# Changing an antibody Fv against a DUF1330 protein

The surface covered by the binder was a mostly helical face of a DUF1330 domain-containing protein from Alteromonadales. It comprised a short loop, the helix that follows it and a helical stretch near the C-terminus. All structures and effects on binding described here were inferred by computation, and none was observed experimentally.

Target sequence: MIQIIALLYAGINGVEGLRAFESQVIPILREYNGTLISASYNANEPAGEPDEIHVIQFPSVESFEAYKNDDRIVNLSALKAKMIRKMDIYITTAFLQY

Starting Fv: VH: EVQLEQSGAELMKPGASVKISCKATGYDFTQYDIEWIKQRPGHSLEWIGEIDSDKGTTYYNEKVKGKVTFTADASSNTAYMQLSSLTSEDSAVYYCARGFITGGYWGQGTTLTVSS VL: DIELTQSPATLSVTPGDSVSLSCRASQSVLQFLHWYQQKSHESPRLLIKYATESVSGIPSRFSGSGSGTDFTLSINSVETEDFGVYFCQQLAQLPYTFGGGTKLDIK

Structure prediction before any mutation:
Amino acid sequence: MIQIIALLYAGINGVEGLRAFESQVIPILREYNGTLISASYNANEPAGEPDEIHVIQFPSVESFEAYKNDDRIVNLSALKAKMIRKMDIYITTAFLQY
Amino acid sequence: EVQLEQSGAELMKPGASVKISCKATGYDFTQYDIEWIKQRPGHSLEWIGEIDSDKGTTYYNEKVKGKVTFTADASSNTAYMQLSSLTSEDSAVYYCARGFITGGYWGQGTTLTVSS
Amino acid sequence: DIELTQSPATLSVTPGDSVSLSCRASQSVLQFLHWYQQKSHESPRLLIKYATESVSGIPSRFSGSGSGTDFTLSINSVETEDFGVYFCQQLAQLPYTFGGGTKLDIK
């Protein structure tokens, strides 16, 4: 079980474009046993920070790679590049409880 | 209110060049793509390409390679499309539109007639 | 390039009829598909975005359905103002492409 932390930065067309793209690809997660745990943002819009932060859970790195290689997603790569200026990905494999 | 106002109709001779303008008002011009679309009489809509109004980055449909050039001037909130080496096949109505991802805002169209 | 095939090419109806217009994509576009209305000598007007999403200012008699390759625009109880040409547009891949259109005529 792993978690993916994605920091998403909107491209041109702003957050509306980012959300339009994500709304189409996020439902595909469940076909790879992925789950969107949260999607959140700072409504105060501080400069230099991501427009959205997603926490996604997969059974394994292999499941995440399979999701990324789905033809429906691969065929959107040019659109993704224009709608999402930057996406920083962090993979976590161990969980703490405080 | 978002508005895209295009320059007026053009009557041109074969071999000439023409520049069509698209002035945006009612929104931050640099936040959205400008799309360009061609419609010949009796034909469907054909996407010509787009320009990132902030960076000036362009994408052209391969079907128009060498025919069109896009520019954008953020200081005047205006996008331009230049068509070169005009032929009768370039006779059409040309539209600009704000980025299709956010949808919904088209210019009024510019009629280009290329006639000998 | 993704080809969009619209059917029928022409549809003749009486005001008050309900109609369905079809758009089929050559490969999946998910729901990256818009519907437009174009009246004679006018620019296209967005009716439905992302296959099913309503657009502010568009009468509720217009609705869209579908995902993947098969899409439908439905007009419940056609009015005389609805006559014109209807286009679908895919936004999944560059170049963006439009269907050939369906002309809605008065019978």
């Amino acid at each position: 079980m792993i978690q993916i932390i994605a920091l998403l930065y909107a491209g041109i067309n702003g957050v509306e474009g980012l959300r339009a793209f994500e709304s189409q690809v996020i439902p595909i997660l469940r076909e790879y046993n992925g789950t969107l745990i949260s999607a959140s943002y700072n409504a105060n819009e501080p400069a230099g920070e991501p427009d959205e932060i997603h926490v996604i859970q997969f059974p394994s790195v292999e499941s995440f790679e399979a999701y990324k290689n789905d033809d429906r997603i691969v065929n959107l790569s040019a659109l993704k590049a224009k709608m999402i200026r930057k996406m920083d990905i962090y993979i976590t494999t161990a969980f703490l409880q405080y | 209110e978002v508005q895209l106002e295009q320059s007026g109709a053009e009557l041109m001779k074969p071999g000439a060049s023409v520049k069509i303008s698209c002035k945006a008002t009612g929104y931050d011009f640099t936040q959205y793509d400008i799309e360009w679309i061609k419609q010949r009489p009796g034909h469907s809509l054909e996407w010509i390409g787009e320009i990132d109004s902030d960076k000036g980055t362009t994408y052209y449909n391969e079907k128009v390679k060498g025919k069109v050039t896009f520019t954008a001037d953020a200081s005047s909130n205006t996008a331009y499309m230049q068509l070169s080496s005009l032929t009768s096949e370039d006779s059409a109505v040309y539209y600009c539109a704000r980025g299709f991802i956010t949808g919904g805002y088209w210019g009024q169209g510019t009629t280009l007639t290329v006639s000998s | 390039d993704i080809e969009l095939t619209q059917s029928p090419a022409t549809l003749s109806v009486t005001p008050g009829d309900s109609v369905s217009l079809s758009c089929r994509a050559s490969q999946s576009v998910l729901q990256f598909l818009h519907w437009y209305q174009q009246k004679s000598h006018e620019s296209p007007r967005l009716l439905i975005k992302y296959a099913t999403e309503s657009v502010s200012g568009i009468p509720s008699r217009f609705s869209g359905s579908g995902s993947g390759t098969d899409f439908t625009l439905s007009i419940n109880s056609v009015e005389t103002e609805d006559f014109g040409v209807y286009f679908c547009q895919q936004l999944a891949q560059l170049p963006y492409t439009f269907g050939g259109g369906t002309k809605l005529d008065i019978k």

Numbering runs sequentially along each chain rather than following an antibody scheme. Binder residues are marked heavy or light, and all others belong to the target.

At the start, the heavy chain covered I12 and N13 in the loop, along with E16, K82 and M83. The light chain lay across A20, F21, Q24, I28, R72, N75, L76 and L79. Each mutant was made from and compared with the current lead, initially the starting Fv.

## Light L30H and F32Y

The mutant carrying light L30H and F32Y was predicted to bind far worse and was discarded. In CDR-L1, light L30 had rested against Q24, I28 and R72, and light F32 against A20, F21, Q24, L76 and L79. The mutant could not be placed reliably, so its contacts were unknown. Added polar groups may have suited this partly hydrophobic surface poorly.

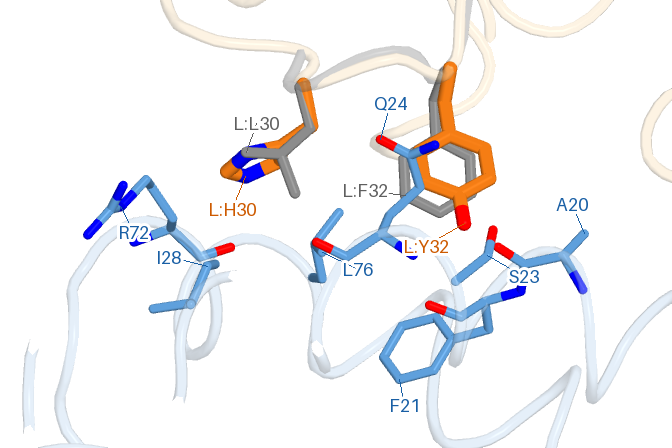
Light L30H and F32Y, laid onto the earlier pose near F21, Q24, R72 and L76, with old side chains gray, new ones orange and target residues blue. Here and below, any dashes link polar atoms that lie close in one sampled model; the text goes by what most predictions agree on, which may be fewer bonds.

## Heavy Q31K and T102V, light F32L

Combining heavy Q31K and T102V with light F32L gave a predicted gain, and this mutant became the current lead. Heavy K31 kept the hydrogen bond to N13, which joined two backbones and needed no particular side chain. Heavy V102 lay against E16 as the similarly shaped threonine had. Light L32 reached only Q24 and L76, and light Q31 stopped packing against Q24. The interface thus lost contacts, leaving the source of the gain unclear.

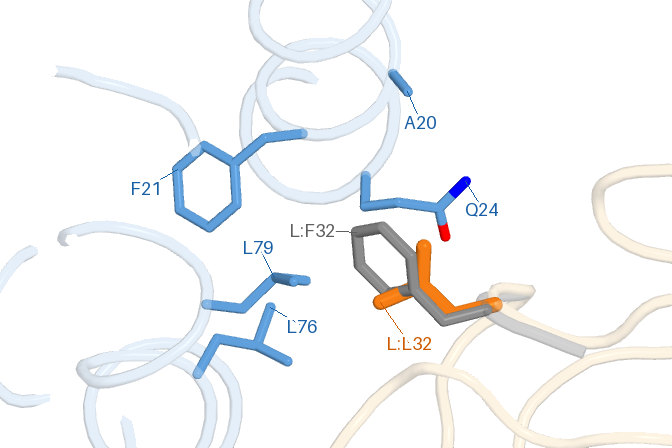
Light F32L beside A20, F21, Q24, L76 and L79.

## Heavy D33E and S53P

Heavy D33E with S53P was predicted to stabilize the complex, and both were carried forward. Glutamate at heavy 33, in CDR-H1, kept the contact with I12, a hydrogen bond to N13 and the salt bridge to K82, though not the backbone bond to N13. Heavy V102 now touched N13, and light Y96 formed a hydrogen bond to K82. The longer acid may have positioned that lysine better, or the proline, which made no lasting contact, may have stiffened CDR-H2.

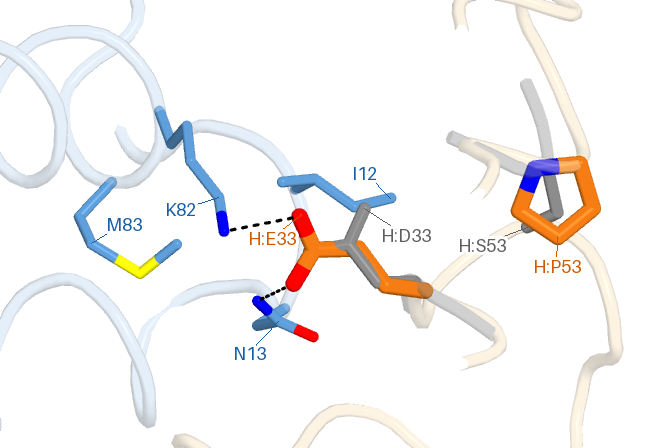
Heavy D33E and S53P with I12, N13, K82 and M83.

## Heavy Y32P and D52N, light L30A

Together, heavy Y32P, heavy D52N and light L30A were computed to be strongly unfavorable. In the current lead, heavy Y32 lay against N13 and hydrogen-bonded to E16, whereas proline only grazed the target loop. Heavy N52 still met I12. Light A30 retained Q24 but fell short of I28, R72 and L76. New contacts, including a salt bridge from light K49 to E16, apparently could not offset these losses and that of the heavy K31 backbone bond.

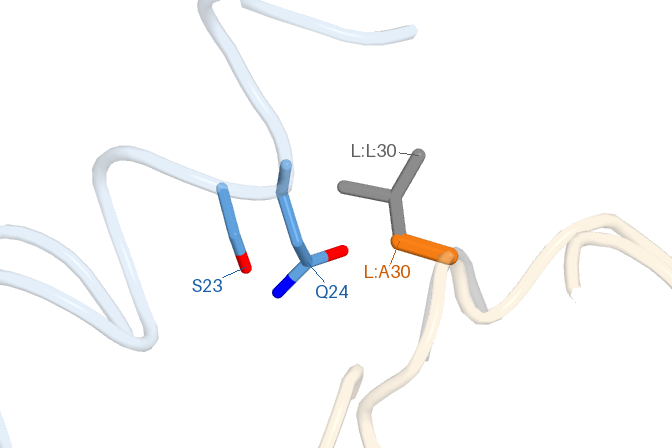
Light L30A near S23 and Q24, with the old binder laid onto the new pose.

## Light Q31S and L32Q

A large predicted loss followed light Q31S and L32Q. Light Q31 had made a backbone hydrogen bond with Q24, but serine held no consistent contact. Glutamine at light 32 kept Q24 and gave up L76 and L79, plausibly because an amide is a poor partner for leucines. Light L94 and Y96 picked up L79 as heavy I101 lost it.

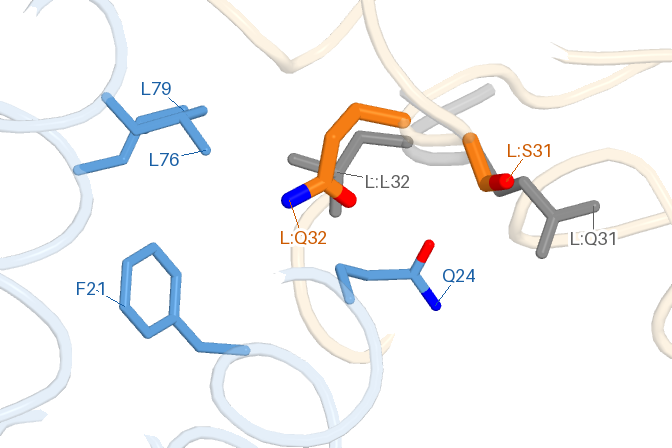
Light Q31S and L32Q beside F21, Q24, L76 and L79.

## Light L30D and L91W

Light L30D and L91W were expected to hurt badly. The short, charged aspartate only brushed Q24, abandoning the leucine's contacts with I28, R72 and L76, and formed no salt bridge with the arginine. Tryptophan at light 91 reached A20, but light L32 lost L76, heavy I101 lost L79 and heavy V102 lost N13. The bulky ring may have disturbed the fit of both chains.

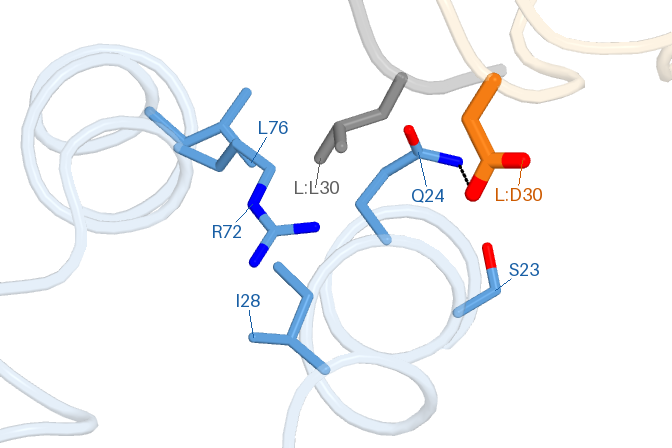
Light L30D with Q24, I28, R72 and L76.

## Heavy E33F, light Y96L

Pairing heavy E33F with light Y96L was predicted to destabilize the complex greatly. Phenylalanine lay against I12 and K82 but could supply neither the salt bridge nor the hydrogen bond to N13. Leucine at light 96 lacked the hydroxyl that had bonded to K82. Both changes therefore took polar partners from the same lysine, a likely cause of the loss.

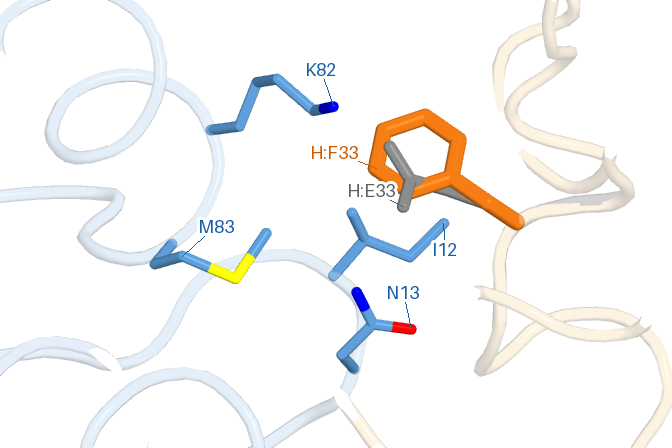
Heavy E33F among I12, N13, K82 and M83.

## Heavy E33Q, light A92D

The mutant with heavy E33Q and light A92D was predicted to bind much worse. Glutamine preserved the shape of glutamate and its hydrogen bond to N13, but without a charge it made no salt bridge to K82. In CDR-L3, light D92 placed an acid beside hydrophobic L76, while light L30 lost Q24 and light L32 lost L76. Either change could have been costly.

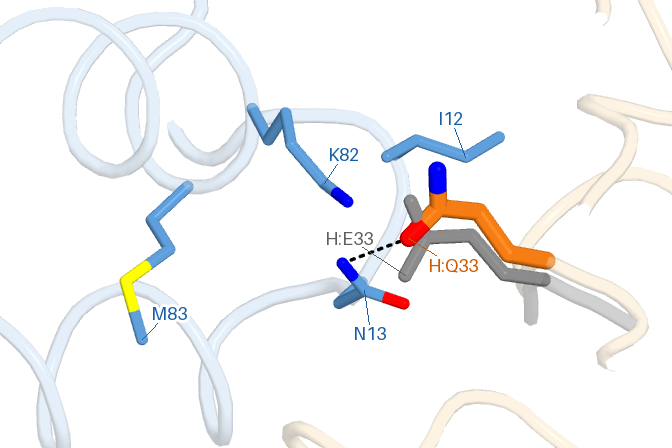
Heavy E33Q beside I12, N13 and K82.

## Light Q93H and L94P

Light Q93H with L94P was computed to be roughly neutral, and the current lead was retained. Histidine gave up the glutamine's hydrogen bond to the N75 backbone. Proline rested on A78, whereas leucine had only skimmed K82. Heavy E33 also gained packing against K82, and heavy I101 against A20. Either the lost bond mattered little or the new contacts balanced it.

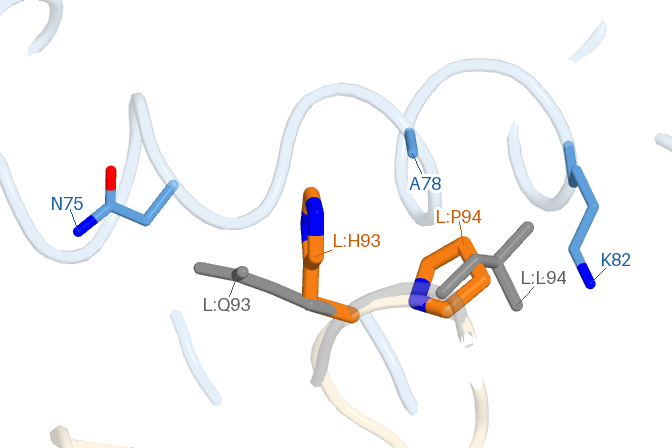
Light Q93H and L94P near N75, A78 and K82.

## Heavy Y32W, light A92L

Heavy Y32W and light A92L produced a steep predicted loss. Tryptophan still covered N13 but did not reproduce the tyrosine's hydrogen bond to E16. Light L92 packed against L76, which alanine had hardly touched, yet light L32 lost L76 and light L30 lost Q24. A larger residue at light 92 may have crowded CDR-L1 off the surface.

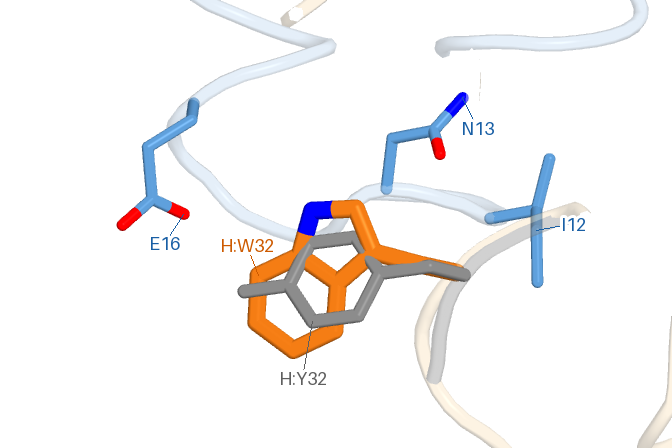
Heavy Y32W with I12, N13 and E16.

## Heavy E33F, light Q93Y

Heavy E33F, this time with light Q93Y, was computed to be highly unfavorable. The phenylalanine again forfeited the polar bonds to N13 and K82. Light Y93 exchanged a hydrogen bond for packing against N75 and L76, and light L32 lost L76. Since light Y96 was unchanged here, the result added suspicion that heavy E33F was harmful in itself.

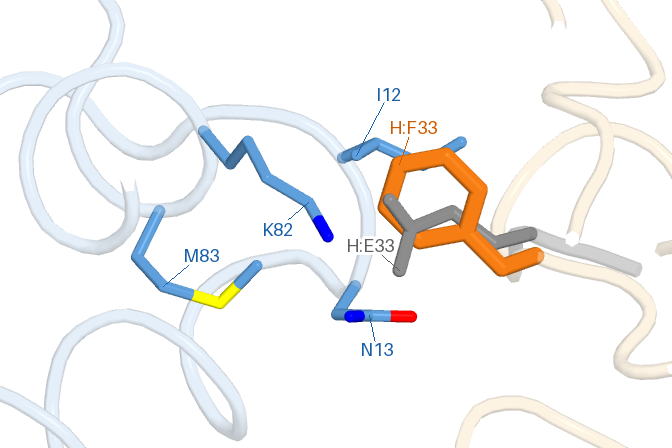
Heavy E33F near I12, N13 and K82.

## Heavy E33L, light A92I

Introducing heavy E33L and light A92I was expected to hurt severely. Leucine fitted against I12, N13 and K82 and made a backbone hydrogen bond to N13, but the salt bridge was gone. Light I92 touched L76 while light L32 lost it, as with the other replacements of that alanine. Added hydrophobic contact seemed a poor trade for the original interactions.

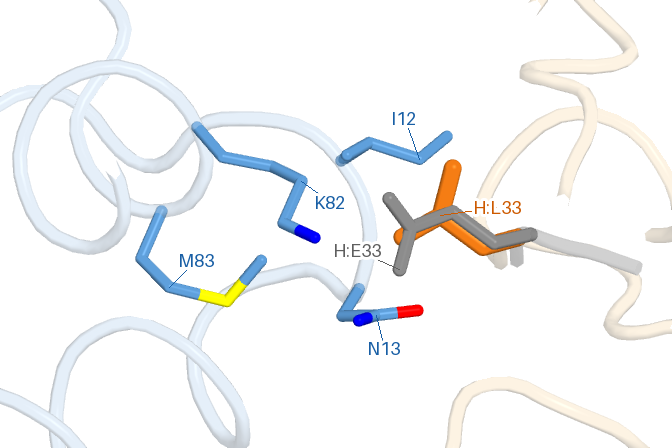
Heavy E33L among I12, N13, K82 and M83.

## Heavy Y32I and I101T

With heavy Y32I and I101T, the Fv was predicted to bind worse. Heavy I32 scarcely reached the target loop and had no hydroxyl to offer E16. In CDR-H3, heavy T101 kept M83 and gained a hydrogen bond to N13, but lost L79. That bond apparently did not repay the loss of the tyrosine's contacts and some hydrophobic coverage.

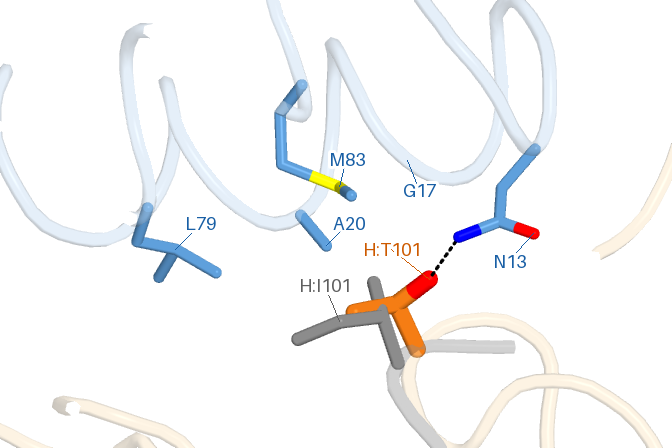
Heavy I101T with N13, A20, L79 and M83.

## Heavy F100L, light L33F

Heavy F100L with light L33F was expected to help, and the mutant became the current lead. Neither position held a lasting contact with the target, before or after. The only addition was heavy E33 packing against N13. Repacking within the Fv may have supported its binding loops, but the contacts did not establish a cause.

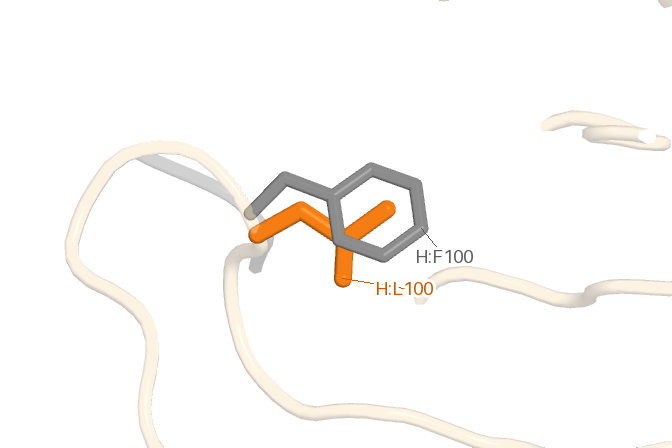
Heavy F100L, with no target residue close enough to be drawn.

## Heavy G99L, light Y50D

Heavy G99L and light Y50D were predicted to destabilize the complex substantially. Heavy L99 packed against N13 and E16, the very residues that heavy V102 now lost, suggesting displacement by the added side chain. In CDR-L2, light Y50 had covered A20, whereas the smaller, charged aspartate left it and only grazed Q24.

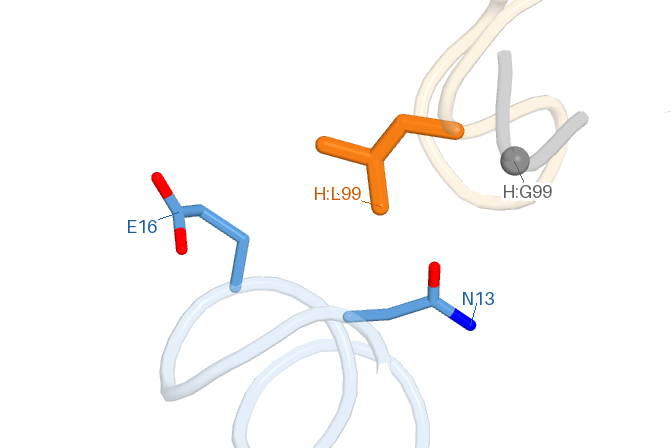
Heavy G99L beside N13 and E16.

## Heavy E33D, light L32F

Restoring two starting residues through heavy E33D and light L32F gave a predicted loss. Aspartate kept the salt bridge and hydrogen bonds but no longer packed against N13, and light Y96 lost its bond to K82. Light F32 added F21 and L79, while heavy I101 lost L79. The outcome agreed with the earlier predicted gains without separating the two positions.

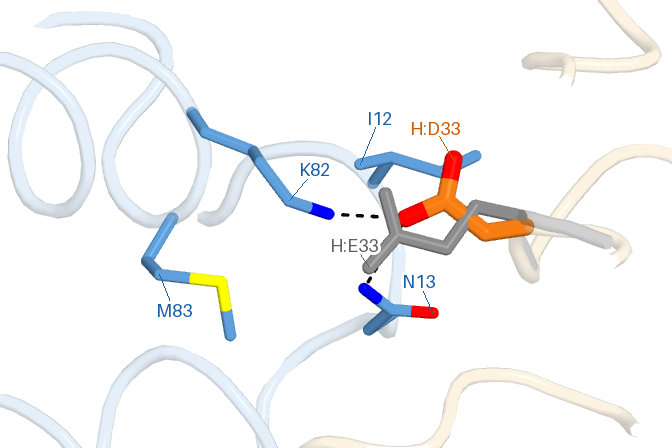
Heavy E33D with I12, N13, K82 and M83.

## Heavy Y59W, light L30F

Heavy Y59W with light L30F was computed to be unfavorable. Neither aromatic residue at heavy 59 engaged the target consistently. Light F30 kept R72 and L76 but lost Q24, and light L32 lost L76. A rigid ring may have fitted less well than leucine, although an indirect effect of the tryptophan remained possible.

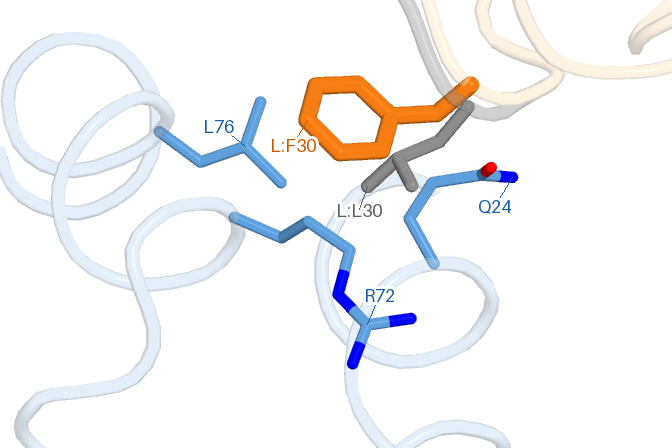
Light L30F beside Q24, R72 and L76.

## The final design

The best design was the lead obtained with heavy F100L and light L33F, which also carried heavy Q31K, D33E, S53P and T102V and light F32L. It was predicted to bind far better than the starting Fv, with a confidently modelled interface.

Final Fv: VH: EVQLEQSGAELMKPGASVKISCKATGYDFTKYEIEWIKQRPGHSLEWIGEIDPDKGTTYYNEKVKGKVTFTADASSNTAYMQLSSLTSEDSAVYYCARGLIVGGYWGQGTTLTVSS VL: DIELTQSPATLSVTPGDSVSLSCRASQSVLQLFHWYQQKSHESPRLLIKYATESVSGIPSRFSGSGSGTDFTLSINSVETEDFGVYFCQQLAQLPYTFGGGTKLDIK

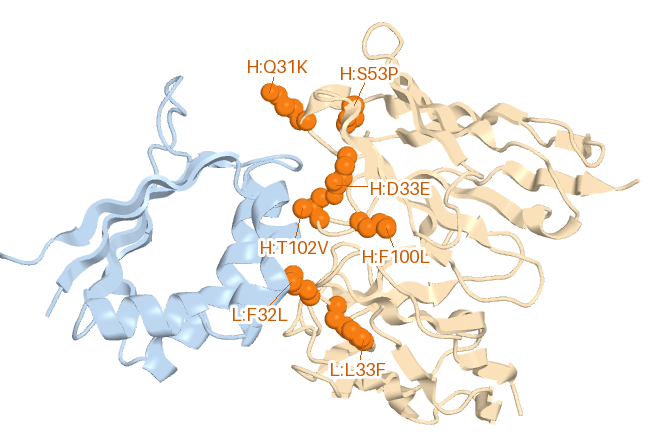
The final complex, with the target pale blue, the binder pale orange and side chains that differ from the start as orange spheres.

## What the predictions favored on this target

Every mutant combined changes, so preferences at single positions remained inferences. Around N13 and K82, the predictions favored polar partners: an acid at heavy 33, preferably glutamate, with heavy E50 and light Y96 also engaging the lysine. Tyrosine suited heavy 32, where it bonded to E16, and heavy 31 contributed through its backbone.

Along the helices, they favored medium-sized aliphatic side chains. Leucines at light 30 and 32 covered Q24 and L76, heavy I101 covered A20, L79 and M83, and heavy V102 rested against N13 and E16. Light Q31 added a backbone bond to Q24, and light Y50 lay over A20.

The changes to avoid were those that recurred in, or plausibly explained, predicted losses: removing the charge at heavy 33, replacing heavy Y32, making light 30 or 32 polar, and enlarging light A92 or heavy G99. New contacts offered little predicted benefit when they displaced existing ones.